Substitutions in a nanobody modelled against a FeoA domain protein

The starting design was a nanobody (VHH) modelled with all three CDR loops against a FeoA domain protein from Planctomycetota. All structures and binding outcomes described here came from computation, and none was measured in an experiment.

Target: MSLIENMNARDAENPSAQPTARGPDVPLSGVAPGQEVILTSISGGRQLQHRLTEMGLVRGSRFRVIANAHRGPFIVSVKDTRLALGRGVVHKILVREFPE

Starting design: QVQLQESGGGLVQAGGSLRLSCAASGSTFRIEIMGWYRQAPGKQRELLASISRDGGTFYADSVKDRFTISRDNAKNTVYLQINSLKPEDTAVYYCNSVEGKDVVQQDGYWGQGTQVTVSS

Folding the sequences together gives this model.
């Protein structure tokens, strides 16, 4: 059986298996702190996409949400570098979550 | 256009405190996030604390029980209270602001920095 089926077992005890991102693309703005994600698309124009590319945020980038409090700043970690993102930007980024 | 001016740095003995200020001027109504960073010689600039327009805060683990960020909206000024200072806190401290469409570190506004030197 696949490693994915083994990871769906109650204990999920195979640390060497790398989970794949699954489910629908969701706005980054709704992702809980601690969650690792993969960037699937940016809905902004060319200028926004260029700026995000310079920070290492392109389709396929993996990163982690560090802070997403309702009234707090949005913080992500990209290759161990923490970046604060404007809330207007996070609504334009779609991601897919990795299962925990 | 936003201009940021930091102040309040200086030389202080270990265990002391400083209050850093960052005054924002210009088109400040679109600022979404203001934050404080520092950079010691030979190290990368690190995020210490941020405060959103709505008042929510974030602190790096290394400083969260010694540093406090606050905001005076009437003066468009953000403060960083830095207590129980250690020689390891010696660095240039930078203020940063981000509009809703910007990403920090490349597209935001930065001040020129204020030096904090902590003597043992």
């Amino acid at each position: 059986m696949s490693l994915i089926e083994n990871m769906n077992a109650r204990d999920a005890e195979n640390p060497s298996a790398q989970p794949t991102a699954r489910g629908p693309d969701v706005p980054l703005s709704g992702v809980a702190p601690g969650q690792e994600v993969i960037l699937t698309s940016i809905s902004g124009g060319r200028q926004l996409q260029h700026r995000l590319t310079e920070m290492g945020l392109v389709r396929g980038s993996r990163f982690r949400v560090i802070a997403n409090a309702h009234r707090g700043p949005f913080i992500v970690s990209v290759k161990d570098t923490r970046l604060a993102l404007g809330r207007g930007v996070v609504h334009k980024i779609l991601v897919r979550e990795f299962p925990e | 256009q936003v201009q940021l001016q930091e102040s309040g740095g200086g030389l202080v003995q270990a265990g002391g405190s400083l209050r850093l200020s960052c005054a924002a001027s210009g088109s400040t109504f679109r600022i979404e996030i203001m934050g404080w960073y520092r950079q010691a010689p030979g190290k990368q600039r690190e995020l210490l604390a941020s405060i959103s327009r709505d008042g929510g805060t974030f602190y790096a683990d290394s400083v969260k029980d010694r540093f406090t960020i606050s905001r005076d909206n009437a003066k468009n000024t953000v403060y960083l209270q830095i207590n129980s200072l250690k020689p390891e806190d010696t660095a240039v401290y930078y203020c940063n602001s981000v509009e809703g469409k910007d990403v920090v570190q490349q597209d935001g506004y930065w001040g020129q920095g204020t030096q904090v030197t902590v003597s043992s």

Residues are numbered sequentially along each chain, not by an antibody scheme. In CDR1, binder E32 hydrogen-bonded to the backbone of target R87, and binder I33 lay against target P73. CDR2 covered the target's R71–P73 loop, with binder F58 resting on target I66, A67, P73 and I75. CDR3 made a backbone hydrogen bond from binder G100 to target G88 and reached the helix bearing target R51 and M55, where binder D107 formed a salt bridge with R51. All substitutions were in the binder.

1. F58->Y + K101->E + D107->E gave a predicted gain and was carried forward. In CDR2, Y58 kept the ring's contacts with target I66, A67 and I75, left P73, and added a hydrogen bond to target R82, as its new hydroxyl would allow. Neither CDR3 glutamate held a steady contact, and the salt bridge to target R51 disappeared. The tyrosine was a plausible source of the gain, but its effect was not isolated.

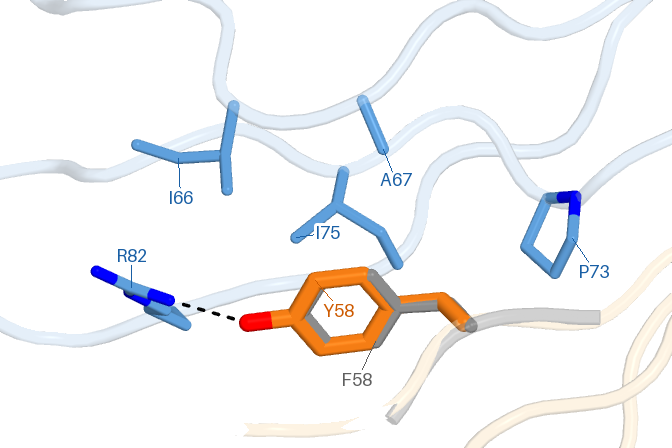
F58->Y beside target I66, P73, I75 and R82, with the old side chain gray, the new one orange and target residues blue. Dashes in these pictures mark polar contacts in a single prediction; a bond that most other predictions lack is treated as absent in the text.

2. E32->W + I51->L + V98->F caused a large predicted loss, and the mutant could not be placed reliably on the target. Binder E32 had lain against target G86 and R87, and V98 in CDR3 against the strand at target A84 and L85, while binder I51 was peripheral. The aromatic side chains may have been too bulky for these sites.

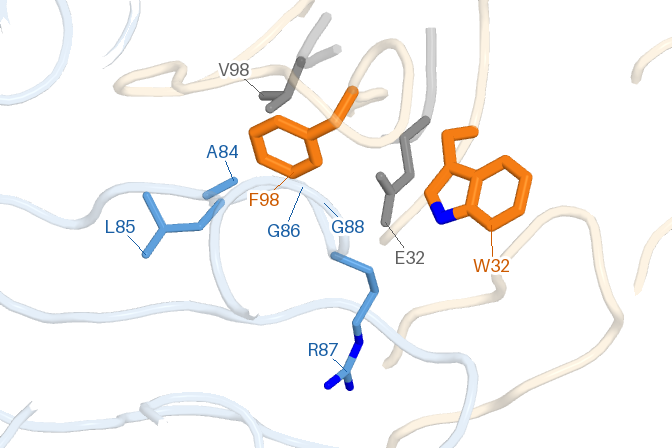
E32->W and V98->F with target A84 through G88.

3. S52->R + G100->W + V104->L also produced a large predicted loss, with no dependable model of the complex. Binder S52 had fitted against the target's R71–P73 loop, G100 had bonded to the backbone of target G88 and V89, and V104 had only grazed target R51. Crowding where the two small residues had sat is one possible cause.

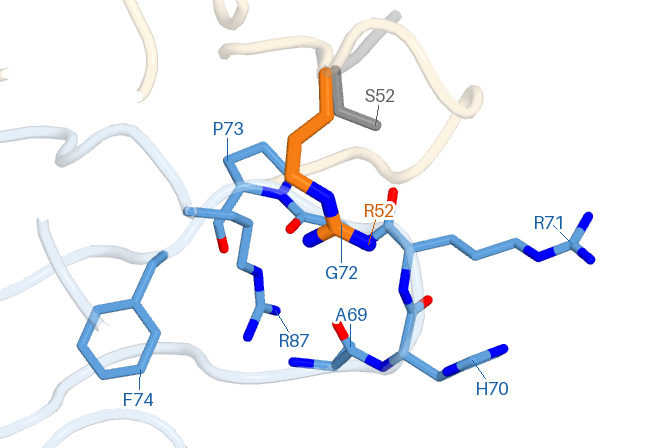
S52->R laid onto the earlier design's pose, near target R71, G72 and P73.

4. For I33->V + Y58->N + V98->T, the predicted loss was large and the binding geometry uncertain. Binder I33 had contacted target P73 and A84, and binder Y58 and V98 had also covered nonpolar surface. Smaller or more polar replacements probably covered it less well.

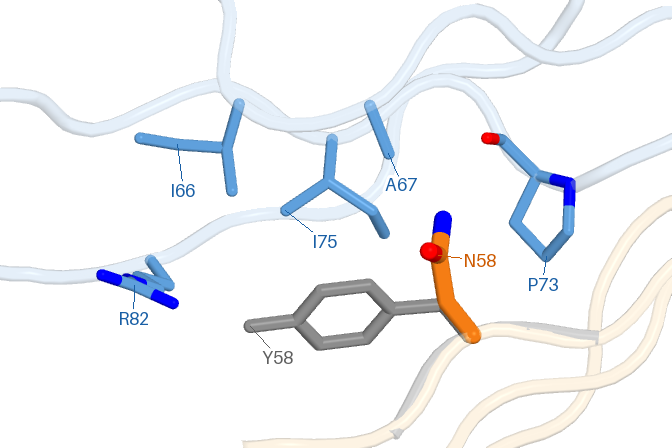
Y58->N laid onto the earlier design's pose, with target I66, A67, I75 and R82.

5. S52->T + T57->D + Y58->N, all in CDR2, led to a predicted loss without a reliable pose. Binder T57 had hardly engaged the target, so removal of the ring at 58, or added branching at 52 beside target G72 and P73, seemed a likelier cause.

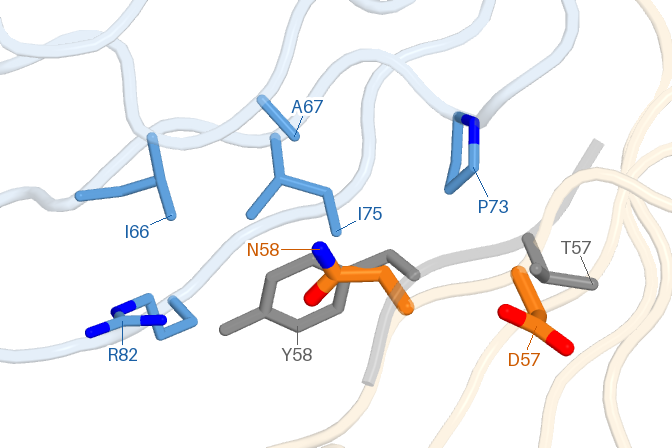
Y58->N and T57->D near target A67, P73, I75 and R82.

6. Y58->R alone was enough for a large predicted loss, leaving no convincing placement. Arginine presumably could not replace the ring against target I66, A67 and I75, and it would have brought a positive charge near target R82.

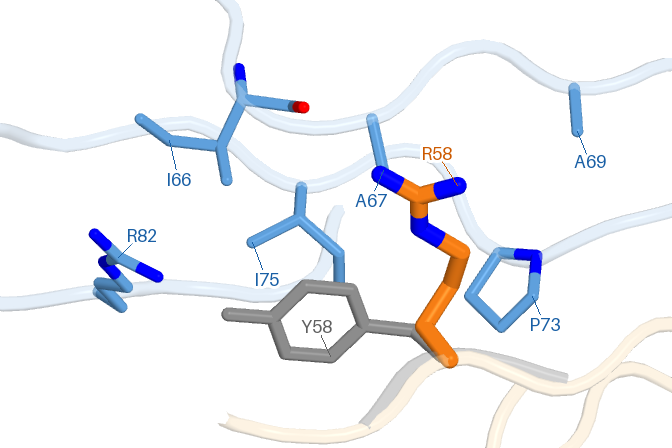
Y58->R overlaid on the earlier design's pose, among target I66, A67, I75 and R82.

7. G56->S + Y58->R + G100->L gave a large predicted loss, again with the pose unresolved. Binder G56 had only skirted the target's R71–P73 loop. Because Y58->R had been so damaging alone, this mutant revealed little about the other two substitutions.

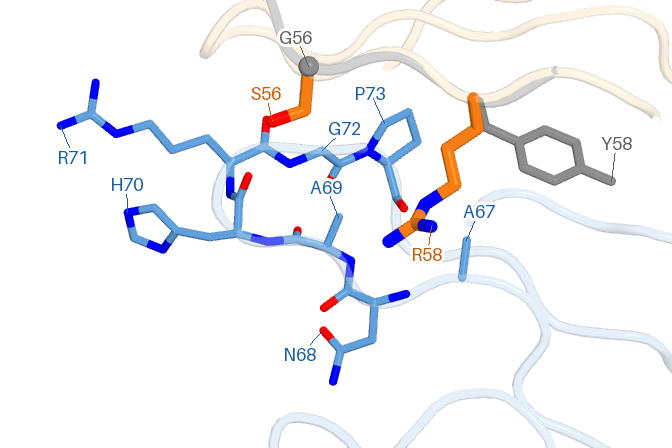
Y58->R and G56->S overlaid on the earlier design's pose, beside target A67 through P73.

8. G100->L by itself yielded a predicted gain and became the best design so far. The leucine retained the backbone hydrogen bonds to target G88 and V89, added one to target R87, and lay against R87 and G88. Its CDR3 neighbours also engaged: binder E101 formed a salt bridge with target K92, and binder D102 formed one with target R51 along with a backbone bond to target G86. The leucine appeared to seat the loop more closely, a benefit probably masked by Y58->R in mutant 7.

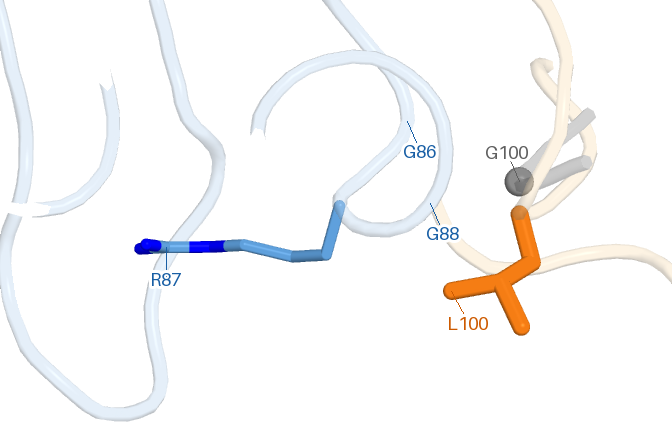
G100->L against target G86, R87 and G88.

9. G56->N + T57->P + D102->E resulted in a predicted loss. Binder N56 gained hydrogen bonds to the backbone of target H70 and R71, and position 57 stayed marginal. However, binder E102 lacked the aspartate's salt bridge to target R51 and backbone bond to target G86, and binder S52 came away from target P73. These losses may have outweighed the new bonds.

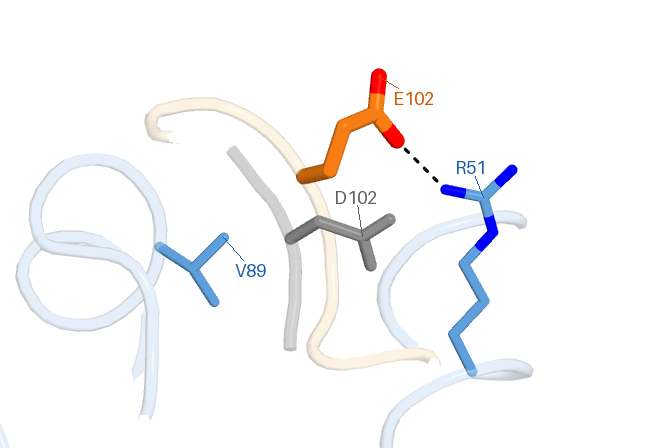
D102->E with target R51 and V89.

10. With I33->G + S52->G + Y58->W came a large predicted loss and no trustworthy pose. The glycines removed two side chains that had met target P73 and may have loosened their loops. Tryptophan kept position 58 aromatic, but its fit could not be judged separately.

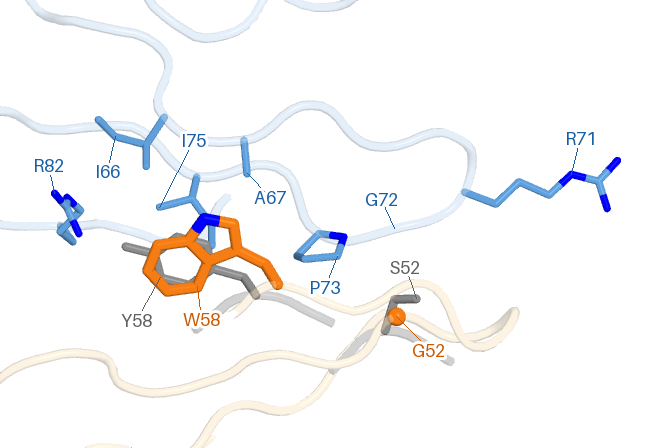
Y58->W and S52->G with target R71, G72, P73, I75 and R82.

11. D54->S + Y58->N + E99->K suffered a large predicted loss, and its placement was uncertain. Binder D54 had rested against target R71, whereas binder E99 had only brushed target G86. Besides removing the ring at 58, the substitutions made the binder more positive, which probably suited this arginine-rich surface poorly.

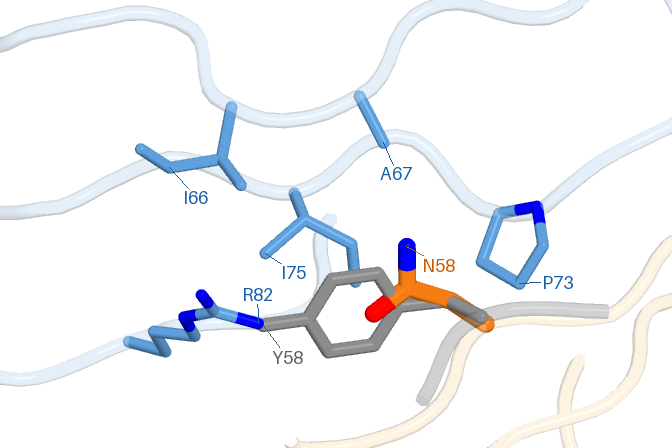
Y58->N beside target I66, A67, P73, I75 and R82.

12. The single substitution Q106->V brought a large predicted loss. Glutamine and valine at this CDR3 position both lay against target M55, so the contacts did not explain the result.

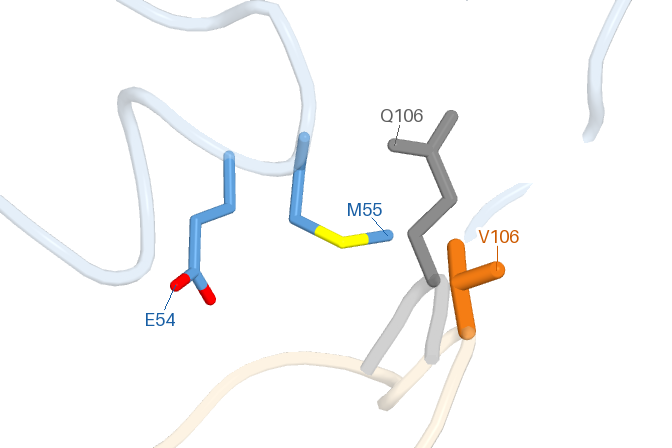
Q106->V next to target E54 and M55.

13. E32->T + G56->R + Q105->L showed a large predicted loss and could not be positioned with confidence. Of the three binder residues, only E32 had made firm contact, at target G86 and R87. Removing an acid there while adding an arginine near target R71 may have been electrostatically unfavorable.

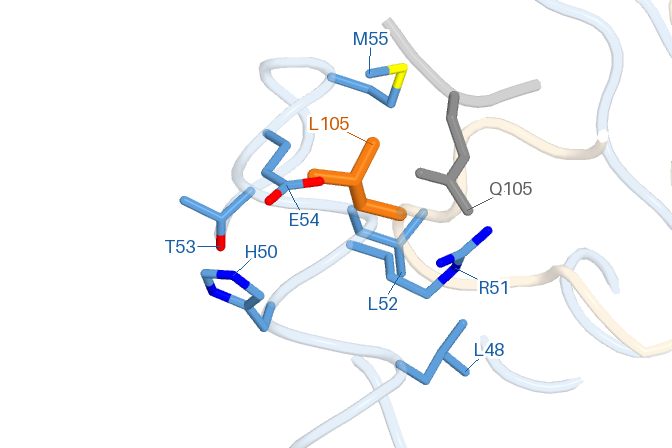
Q105->L laid onto the earlier design's pose, near target R51, L52 and M55.

14. E32->D + V98->L + E107->D achieved a predicted gain over mutant 8 and was kept. Binder D32 traded a hydrogen bond to the backbone of target R87 for a salt bridge, and binder D54 paired with the same arginine. The longer binder L98 reached target A84, from which the valine had drifted. Binder D107 recovered its original salt bridge to target R51 as binder D102 lost its own. Better charge pairing and closer packing could both have contributed.

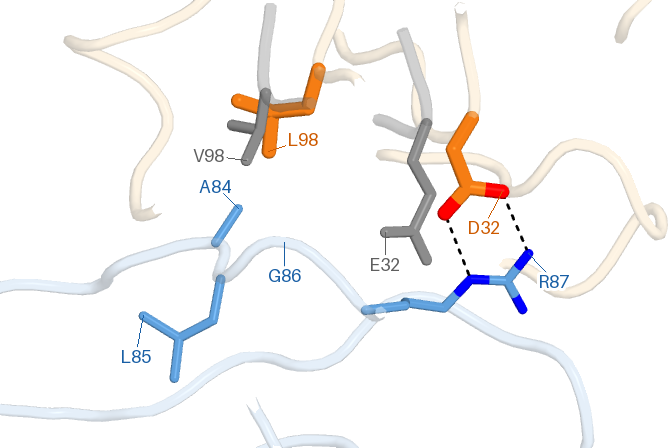
V98->L and E32->D with target A84 through R87.

15. T28->I + E99->G + Q106->V ended in a large predicted loss. Binder positions 28 and 99 had little or no target contact before or after, and V106 met target M55. Elsewhere, binder D32, I33 and D54 all lost interactions with target R87, suggesting an indirect disturbance of that site.

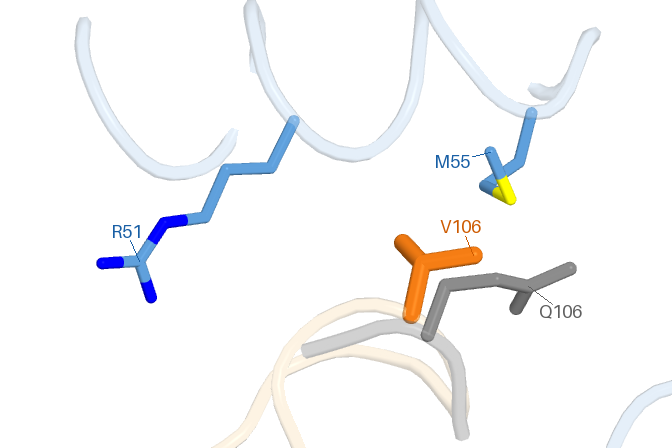
Q106->V near target R51 and M55.

16. D54->A + Y58->I + D102->S likewise gave a large predicted loss. Binder A54 still touched target R71 but could not form the salt bridge to target R87, and binder I58 no longer reached target I66 or I75. Binder S102 preserved the backbone bond to target G86, making the two CDR2 substitutions the likelier causes.

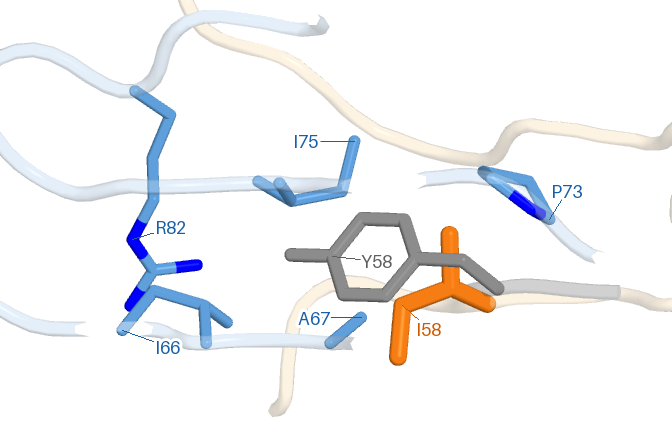
Y58->I with target I66, A67, P73 and I75.

17. I33->A + R53->S + Q106->V produced a predicted gain and replaced mutant 14 as the best design so far. The pose shifted: binder V106 now nestled against target I75, R82, L83 and A84 and made a backbone hydrogen bond with R82, which framework residues Q44 and R45 of the binder also engaged. Binder A33 only skimmed the target, position 53 remained peripheral, and Y58 left target I66. Since Q106->V had featured in two large losses, the smaller residues at 33 and 53 may have allowed a pose in which valine could reach the target's strand.

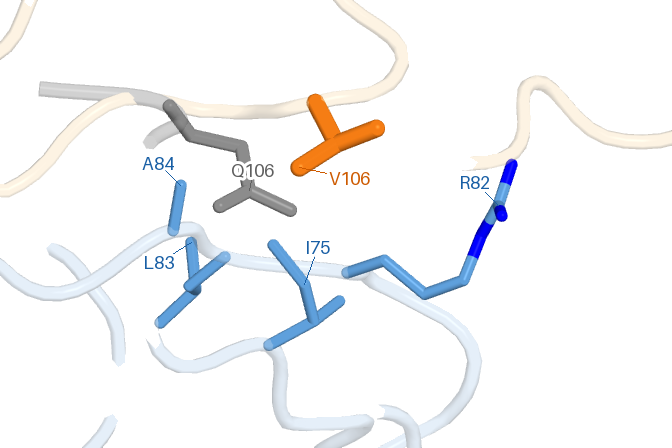
Q106->V with target I75, R82, L83 and A84, the old binder laid onto the new pose.

18. D54->S + G55->Q + L98->N incurred a large predicted loss. Binder S54 lacked the aspartate's salt bridges to target R71 and R87, and binder Q55 found no lasting partner. Binder N98 hydrogen-bonded to the backbone of target A84 but gave up the leucine's packing against target P73, A84 and G86. The pose moved, breaking the contacts of binder Q44 and R45 with target R82. The new hydrogen bonds apparently did not make up for the lost charge pairing and nonpolar contact.

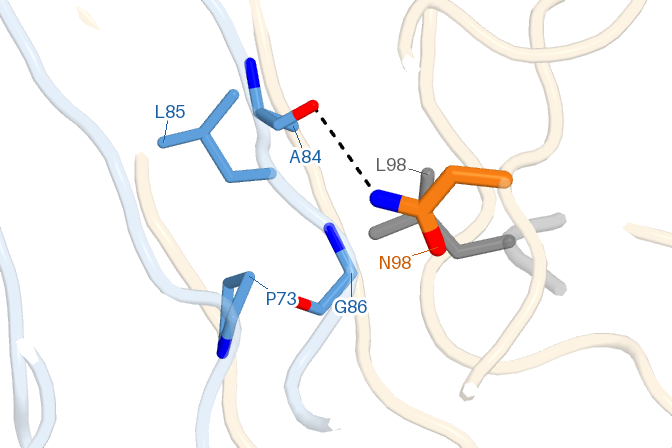
L98->N among target P73, A84, L85 and G86.

Mutant 17 was the best design overall, with a large predicted gain over the start and a confidently modelled interface. It carried E32->D + I33->A + R53->S + F58->Y + V98->L + G100->L + K101->E + Q106->V, position 107 having returned to aspartate.

Final design: QVQLQESGGGLVQAGGSLRLSCAASGSTFRIDAMGWYRQAPGKQRELLASISSDGGTYYADSVKDRFTISRDNAKNTVYLQINSLKPEDTAVYYCNSLELEDVVQVDGYWGQGTQVTVSS

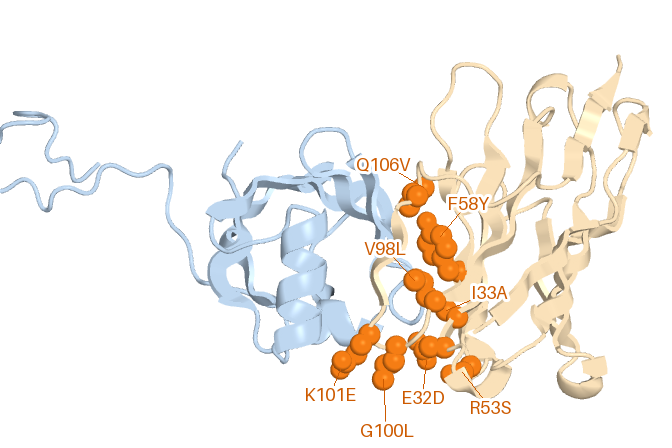
The whole final complex, with the target pale blue, the binder pale orange and side chains that differ from the start as orange spheres.

The predictions favored a binder that met this target's basic residues with acids: binder D32 and D54 at target R87, D54 also at target R71, binder E101 at target K92, and binder D107 at target R82. They also favored a CDR3 that followed the target's R82–V89 segment, with backbone hydrogen bonds from binder positions 100, 102, 104 and 106 and aliphatic side chains at 98, 100, 103 and 106. Leucine at 100 was the only substitution shown to help on its own, and valine at 106 was favored only in the shifted pose, alongside binder A33 and S53. At binder position 58, tyrosine was preferred, and every mutant that replaced it showed a predicted loss. The predictions argued most directly against arginine there and, from combined substitutions only, against removing the acids at 32 and 54, adding positive charge, or placing a polar or aromatic residue at 98.